# Design review: a nanobody against a Dyadobacter ACT domain-containing protein

A lone aspartate was the only acidic residue in the site that this nanobody addressed on an ACT domain-containing protein from Dyadobacter. It sat on a strand near isoleucines and valines, and the site continued across adjoining loops to a helix bearing an arginine.

Target sequence: MNTHQLNIIYPHQVNLYKITSTVESVNGARIKYLNFRLTGKDFVGTLVVETSDKSGLKAIIKRMRATKVLASVINIRC

Starting nanobody (VHH) sequence: EVQLVESGGGLVQPGRSLTLSCAASGFTVSSYNMGWYRQAPGKQRELVAAIIREYPLYADSVKGRFTISRDNAKNSIYLQMNSLRPEDTALYYCAKDRYGIDPFFVDEDWDYWGQGTQVTVSS

Predicted structure:
Amino acid sequence: MNTHQLNIIYPHQVNLYKITSTVESVNGARIKYLNFRLTGKDFVGTLVVETSDKSGLKAIIKRMRATKVLASVINIRC
Amino acid sequence: EVQLVESGGGLVQPGRSLTLSCAASGFTVSSYNMGWYRQAPGKQRELVAAIIREYPLYADSVKGRFTISRDNAKNSIYLQMNSLRPEDTALYYCAKDRYGIDPFFVDEDWDYWGQGTQVTVSS
Repeated sequence: MNTHQLNIIYPHQVNLYKITSTVESVNGARIKYLNFRLTGKDFVGTLVVETSDKSGLKAIIKRMRATKVLASVINIRC
Repeated sequence: EVQLVESGGGLVQPGRSLTLSCAASGFTVSSYNMGWYRQAPGKQRELVAAIIREYPLYADSVKGRFTISRDNAKNSIYLQMNSLRPEDTALYYCAKDRYGIDPFFVDEDWDYWGQGTQVTVSS
């Protein structure tokens, strides 16, 4: 299992469900923790995902790009 | 050509402060996501702080002690480091995002790194 800590920034008009459903659409991916706070017009925070292998994060990002999730994502190594 | 020049490192006692500077040339810092990374001997390079769009982000180990900022007039970013600890000893690098400010970003897209400035926190 591989754990990834991501910082996510998304506009307040974007439903959190769109973020979480995109992550969970990837086989073997699950959300372990999330914490987002409204800052100005955007939600800013942390999403921790667990994947079955190292390629899982790339699959999540590919899916977010393909579904045009309007979010900025950065992988922070813990 | 793109250049990033870090400065402001040094030897300081625990509890003291330092300000690191990263002077950029060949691009406009406000058009890109920017970050500070550090690497201690025998350890992997780790993110310290980043400005992603207008939002500062911090590693948990430095929250409340370090502040990242940008000065567009000087085309520079800074890292204010307060309450320094021996474990903050590292070579500190600034980094530039590959694609500019984009609604979708991943840290694998950092494509330029400076030479680094050494910070040593010791009695």

All structures and binding outcomes here were computed, and none was checked by experiment. Numbering is sequential along each chain and follows no antibody scheme. Mutations were always in the nanobody, and each round was compared with the working design, the best variant up to that point.

In the starting model, CDR2 covered the strand surface around target I9 and the aspartate, D42. CDR3 formed backbone hydrogen bonds with target A71, S72 and V73 and set its F104 against the helix.

## The aromatic residues of CDR2 and CDR3

In round 1, the variant carrying Y55T, F104D and D107T had a weaker predicted interaction with the target. Y55 had lain against target I9, T39, D42 and V44, F104 against target I61, M64 and R65, and D107 against target I74 and N75. The variant could not be placed reliably. Losing two rings probably removed useful nonpolar surface, but no single mutation could be blamed.

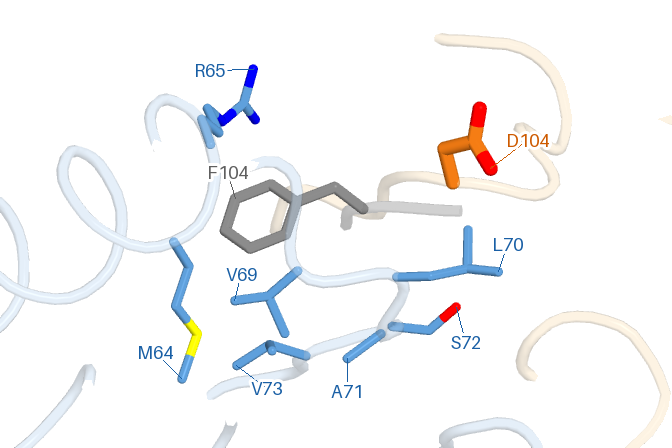
F104D laid onto the earlier pose near target M64, R65 and V73, with the old side chain gray, the new one orange and target residues blue. The close-ups each come from a single predicted structure, whose polar contacts are dashed; the text counts only contacts that most of the models share.

One would expect the round 2 variant, Y55G with L57F, to bind more weakly than the working design. Glycine removed the side chain that had hydrogen-bonded to target D42 and the backbone of T39. Phenylalanine added bulk where L57 had met target N7 and I74. No dependable pose emerged, and either change could have been responsible.

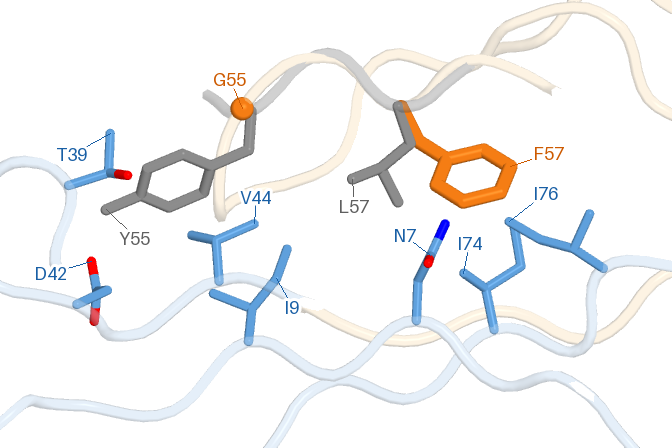
Y55G and L57F laid onto the earlier pose, with target N7, I9, D42 and I74.

In round 3, there was reason to expect that Y55K alone made binding weaker. Lysine might in principle have paired with target D42, but the model found no convincing placement. A flexible, charged chain was probably a poor substitute for a ring lying over target I9 and V44.

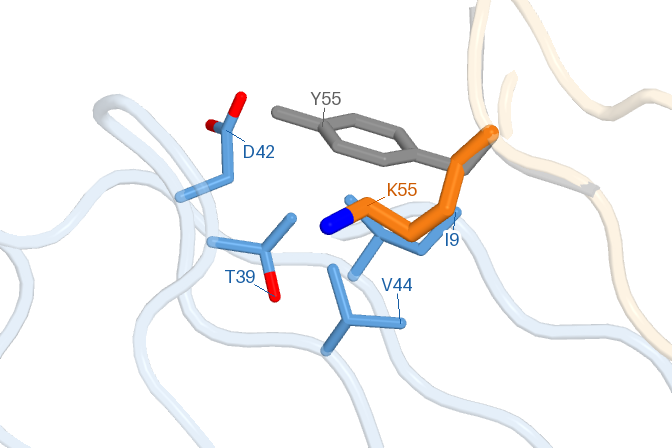
Y55K laid onto the earlier pose beside target I9, T39, D42 and V44.

With Y55K and L57T together in round 4, predicted binding again appeared diminished. Threonine offered less nonpolar surface than leucine toward target I74 and did not rescue the lysine. The binding geometry remained uncertain.

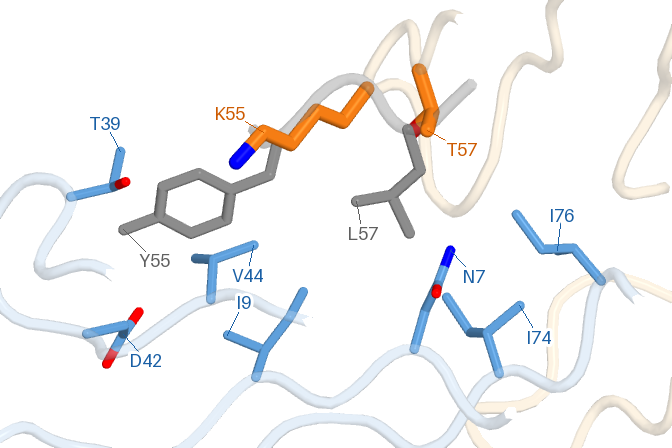
Y55K and L57T with target N7, I9, D42 and I74.

Round 5 tried F105W in CDR3, and the prediction was a likely looser binder. F105 had rested on target I74 while its backbone bonded to target V73. The larger indole may have disturbed that pairing, although there was no trustworthy pose to show it. The starting sequence remained the working design.

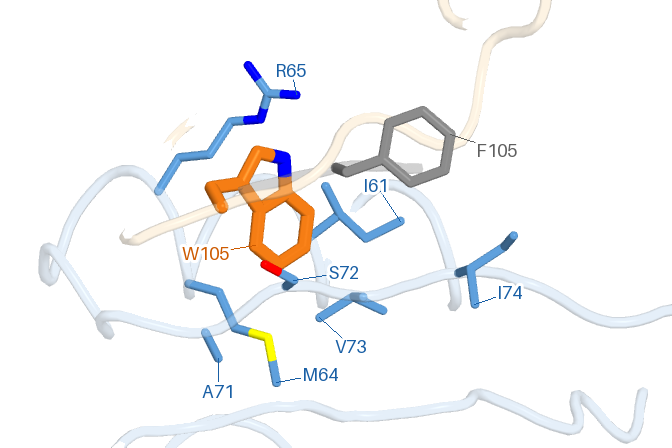
F105W laid onto the earlier pose near target S72, V73 and I74.

The Y55H mutation in round 6 boosted predicted affinity and was carried forward. Histidine kept the contacts with target I9, T39, D42 and V44 and the hydrogen bond to D42, giving up the bond to the T39 backbone. Nanobody L57 also reached target I76. The smaller ring may have let CDR2 settle more comfortably while still offering the aspartate a partner.

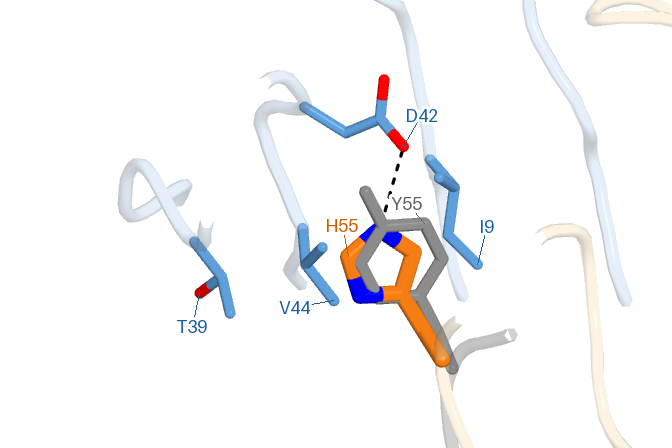
Y55H among target I9, T39, D42 and V44.

In the round 7 variant, H55Y with F105S, the modelled interaction was greatly weakened. The first mutation undid the previous gain, and the second removed a ring that had covered target S72 and I74. The complex could not be modelled with confidence, but a loss so large suggested that serine added a cost of its own.

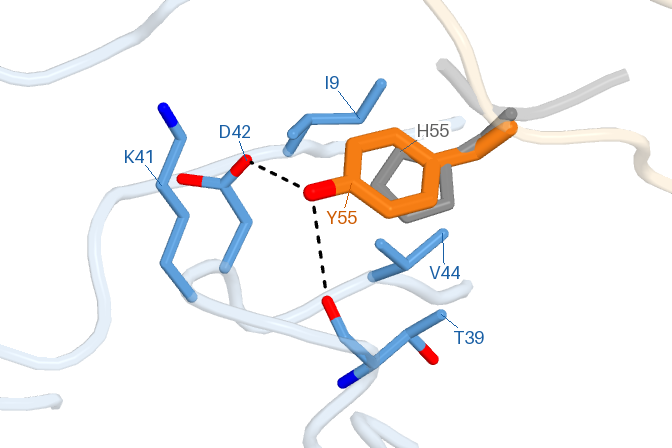
H55Y beside target I9, T39, D42 and V44.

## Around the target's R65 and D42

One would expect E108I with D109N, tested in round 8, to loosen binding relative to the working design. In CDR3, E108 had made no consistent contact, whereas D109 had formed a salt bridge with R65 on the target helix. Removing negative charge near that arginine was a plausible cause, though the mutations were not separated and the pose was unresolved.

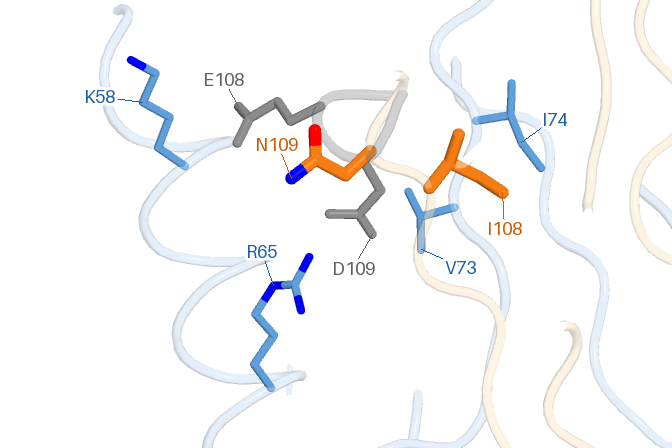
E108I and D109N laid onto the earlier pose, with target K58, R65, V73 and I74.

Round 9 gave reason to expect that H55R with F104Y made binding much weaker. Arginine replaced the compact ring bonded to target D42, and tyrosine added a hydroxyl where F104 had met target M64 and R65. No reliable pose showed which mattered more. As with lysine, a positive charge at position 55 was not enough to secure the complex.

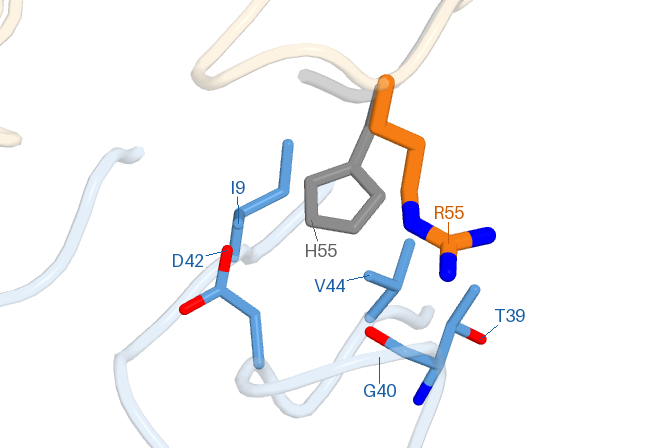
H55R laid onto the earlier pose near target I9, T39, D42 and V44.

## CDR2 and the target's isoleucine patch

In the presence of I52L, in round 10, computed binding appeared diminished. Leucine touched target I9 and I74 just as isoleucine had. Nearby, framework L47 gained target I74 while nanobody L57 lost target I76. The different branching may have shifted its neighbours, but the contacts gave no clear explanation.

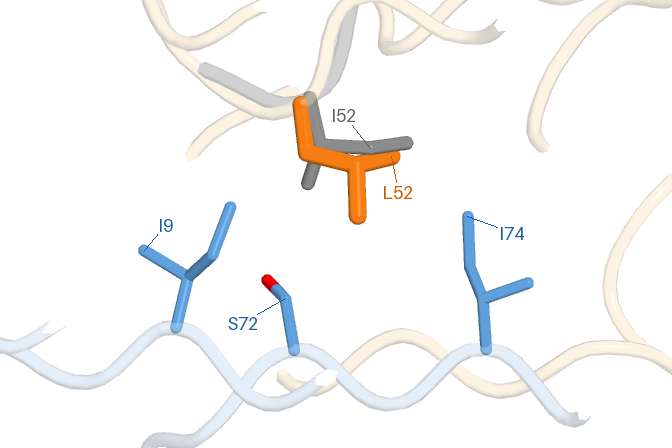
I52L with target I9, S72 and I74.

Round 11 introduced L57I, which was predicted to be roughly on par with the working design. The side chain left target I74, kept I76 and picked up N7 and I9. This looked like an even trade within one largely nonpolar patch, and leucine was retained.

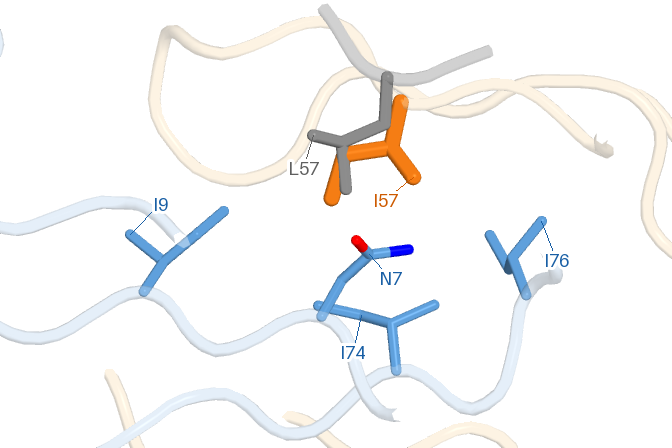
L57I among target N7, I9, I74 and I76.

The A59I mutation in round 12 left predicted affinity about the same. Alanine had only grazed target I76, and isoleucine made fuller contact. In CDR3, F104 gained target V73, but P103 lost its contact with target L70 and its hydrogen bonds to S72. Gains and losses may have cancelled, and the mutation was not kept.

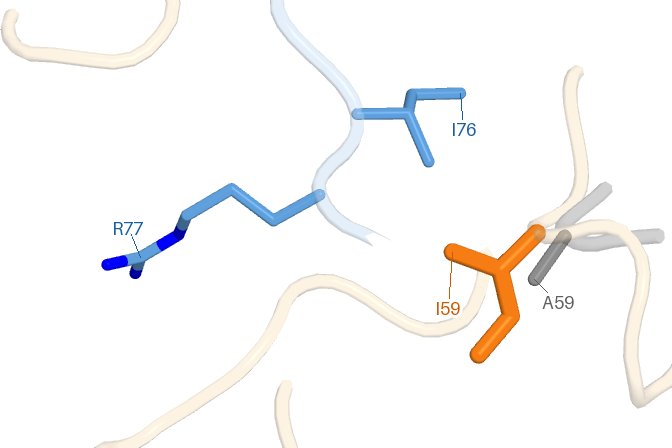
A59I beside target I76 and R77.

## CDR3 between helix and strand

In the V106S variant of round 13, the predicted interaction was strengthened, and serine joined H55 in the working design. Like valine, it touched target I61, but its hydroxyl also allowed a hydrogen bond to target R65. Nanobody F104 gained target I61 and V73, and F105 added a backbone bond to target A71, while P103 let go of target L70 and S72. A small polar residue seemed to suit the arginine and leave the neighbouring rings room to settle.

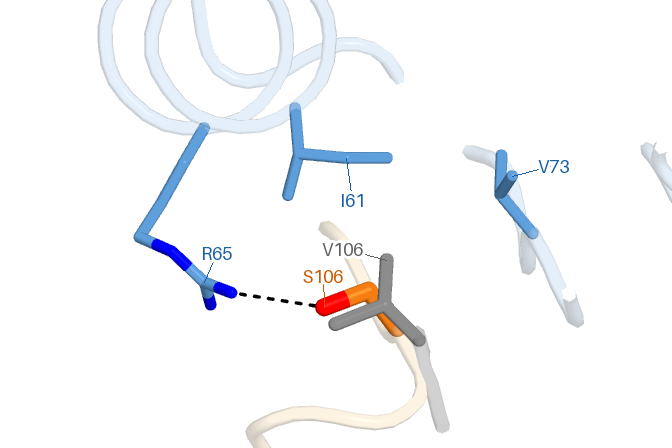
V106S with target I61, R65 and V73.

One would expect the round 14 variant, P103L with F105K, to bind less tightly than that new working design. Leucine only brushed target L70 and A71 and lacked proline's backbone bond to A71. Lysine kept the backbone bond to target V73 but lost the one to A71, along with the ring's contacts on S72 and I74. The salt bridge from nanobody E108 to target R65 also disappeared. Lysine was probably poor cover for an isoleucine, though its share of the loss was not isolated.

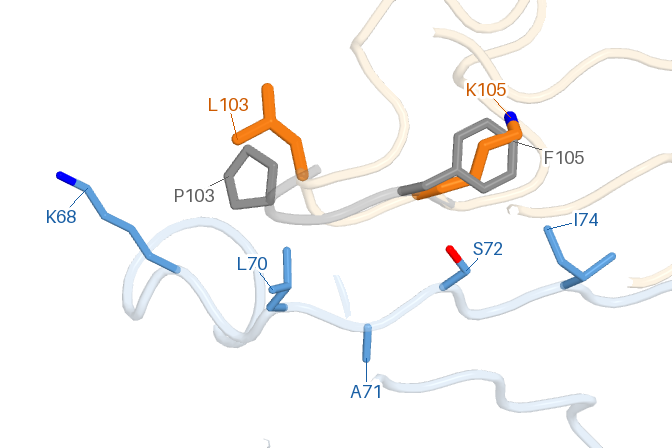
F105K and P103L near target L70, A71, S72 and I74.

Round 15 tested F105Y, and the prediction pointed to a much looser binder. Despite differing by only a hydroxyl, tyrosine lost the contacts with target S72 and I74 and the backbone bond to A71, keeping the bond to V73. Nanobody P103 also lost target A71, and F104 left target I61 and M64 while gaining S72. A new contact between nanobody L57 and target N7 did not compensate. The hydroxyl apparently could not be accommodated without displacing the loop.

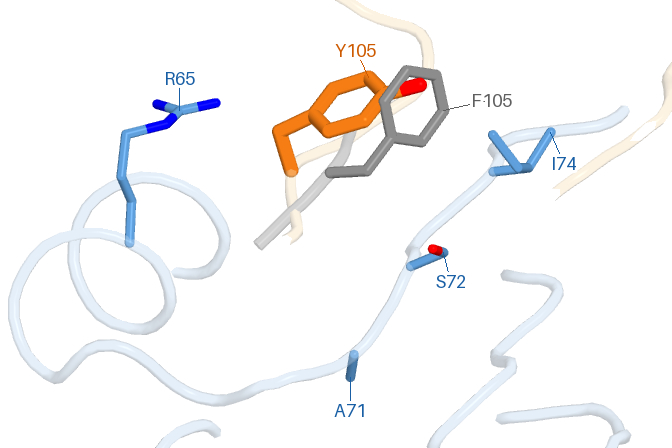
F105Y beside target R65, A71, S72 and I74.

## CDR2 and CDR3 across the strand surface

Together, the H55V, P103A and D109E mutations of round 16 raised predicted affinity, and all were carried forward. Valine kept target I9 and V44 but lost T39 and D42. Alanine lost the backbone bond to target A71 and only skimmed the surface. Glutamate preserved the salt bridge to target R65 and also lay against that residue. Elsewhere, nanobody R53 reached target P11 and D107 gained a backbone bond to target V73, while S106 and E108 lost their polar links to target R65. These mixed changes did not reveal which mutation helped.

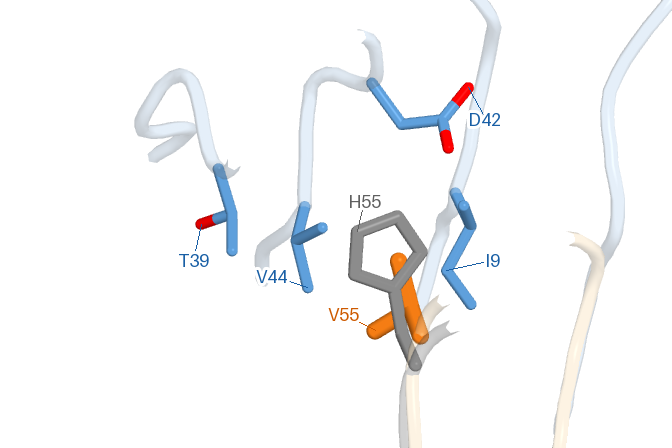
H55V with target I9, T39, D42 and V44.

In round 17, there was reason to expect that the reversions V55H and E109D made binding stronger still, and this variant became the working design. Histidine recovered target T39 and the hydrogen bond to D42. Nanobody D109 held its salt bridge, and S106 and E108 rejoined target R65, although D107 lost its new backbone bond.

The result differed from the round 13 design only by P103A, so the net gain over that design belonged to alanine. Its sparse contacts did not explain the benefit, but removing proline's backbone constraint may have eased the fit of CDR3.

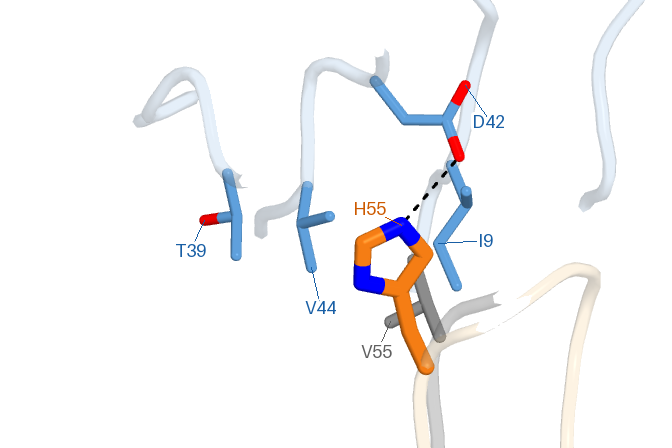
V55H with target I9, T39, D42 and V44.

With F105S and S106L present in round 18, modelled binding appeared sharply diminished. Serine at 105 retained only the backbone bond to target V73. Leucine at 106 still touched target I61 but had no hydroxyl to offer R65, and the salt bridge from nanobody E108 was lost too. Both the missing ring and the missing polar links could have contributed.

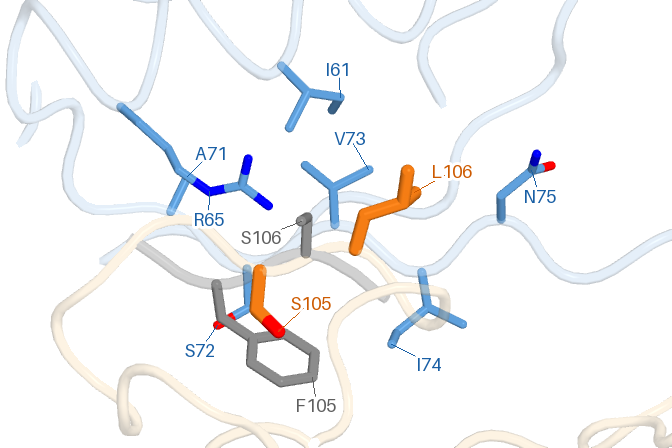
F105S and S106L near target I61, R65, V73 and I74.

The I52L mutation, tried again in round 19, left predicted affinity essentially unchanged and was not adopted. Leucine kept target I9 and I74 and added S72. Nanobody N33 gained a hydrogen bond to target S72, and L47 reached target I74. Against that, nanobody L57 and F105 lost target I74, and D107 lost its bond to the backbone of target N75. The contrast with round 10 suggested that the cost of this swap depended on the surrounding sequence.

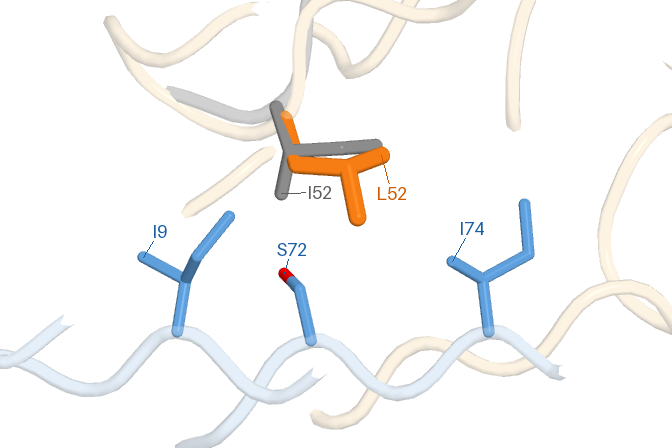
I52L beside target I9, S72 and I74.

## The whole interface

The best design overall came from round 17. It carried Y55H, P103A and V106S, ranked far above the start in predicted binding, and had a confidently modelled interface.

Final sequence: EVQLVESGGGLVQPGRSLTLSCAASGFTVSSYNMGWYRQAPGKQRELVAAIIREHPLYADSVKGRFTISRDNAKNSIYLQMNSLRPEDTALYYCAKDRYGIDAFFSDEDWDYWGQGTQVTVSS

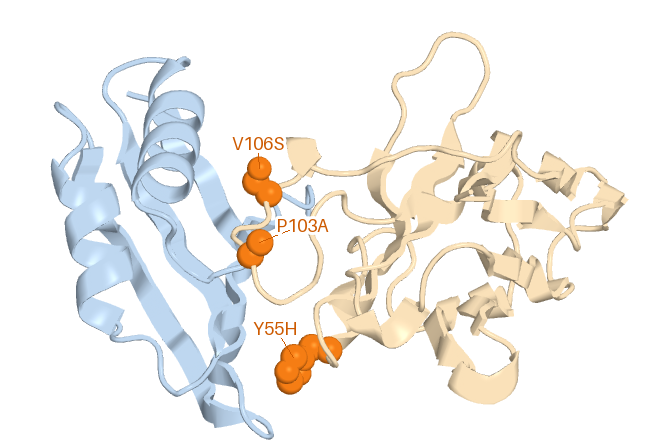
The final complex, with the target pale blue, the nanobody pale orange and the side chains that differ from the start shown as orange spheres.

On the strand surface, the predictions favored aliphatic side chains over target I9, I74 and I76, supplied by nanobody L47, I52 and L57. Swapping isomers at 52 or 57, or enlarging 59, brought no gain. Beside target D42, they favored a salt bridge from R53 and a compact hydrogen-bonding ring, histidine, at 55. Valine there was tolerated in one combination, while tyrosine and lysine did less well, as did the combinations containing arginine, threonine or glycine.

In CDR3, the predictions favored backbone pairing with target A71 and V73, with F104 against the helix and F105 over target S72 and I74. Every variant that replaced either phenylalanine fared worse, although only position 105 was tested alone, and there even tyrosine and tryptophan were substitutions to avoid. Around those rings, the models preferred alanine to proline at 103, a small hydrogen-bonding residue at 106, and acidic side chains at 108 and 109 to meet target R65.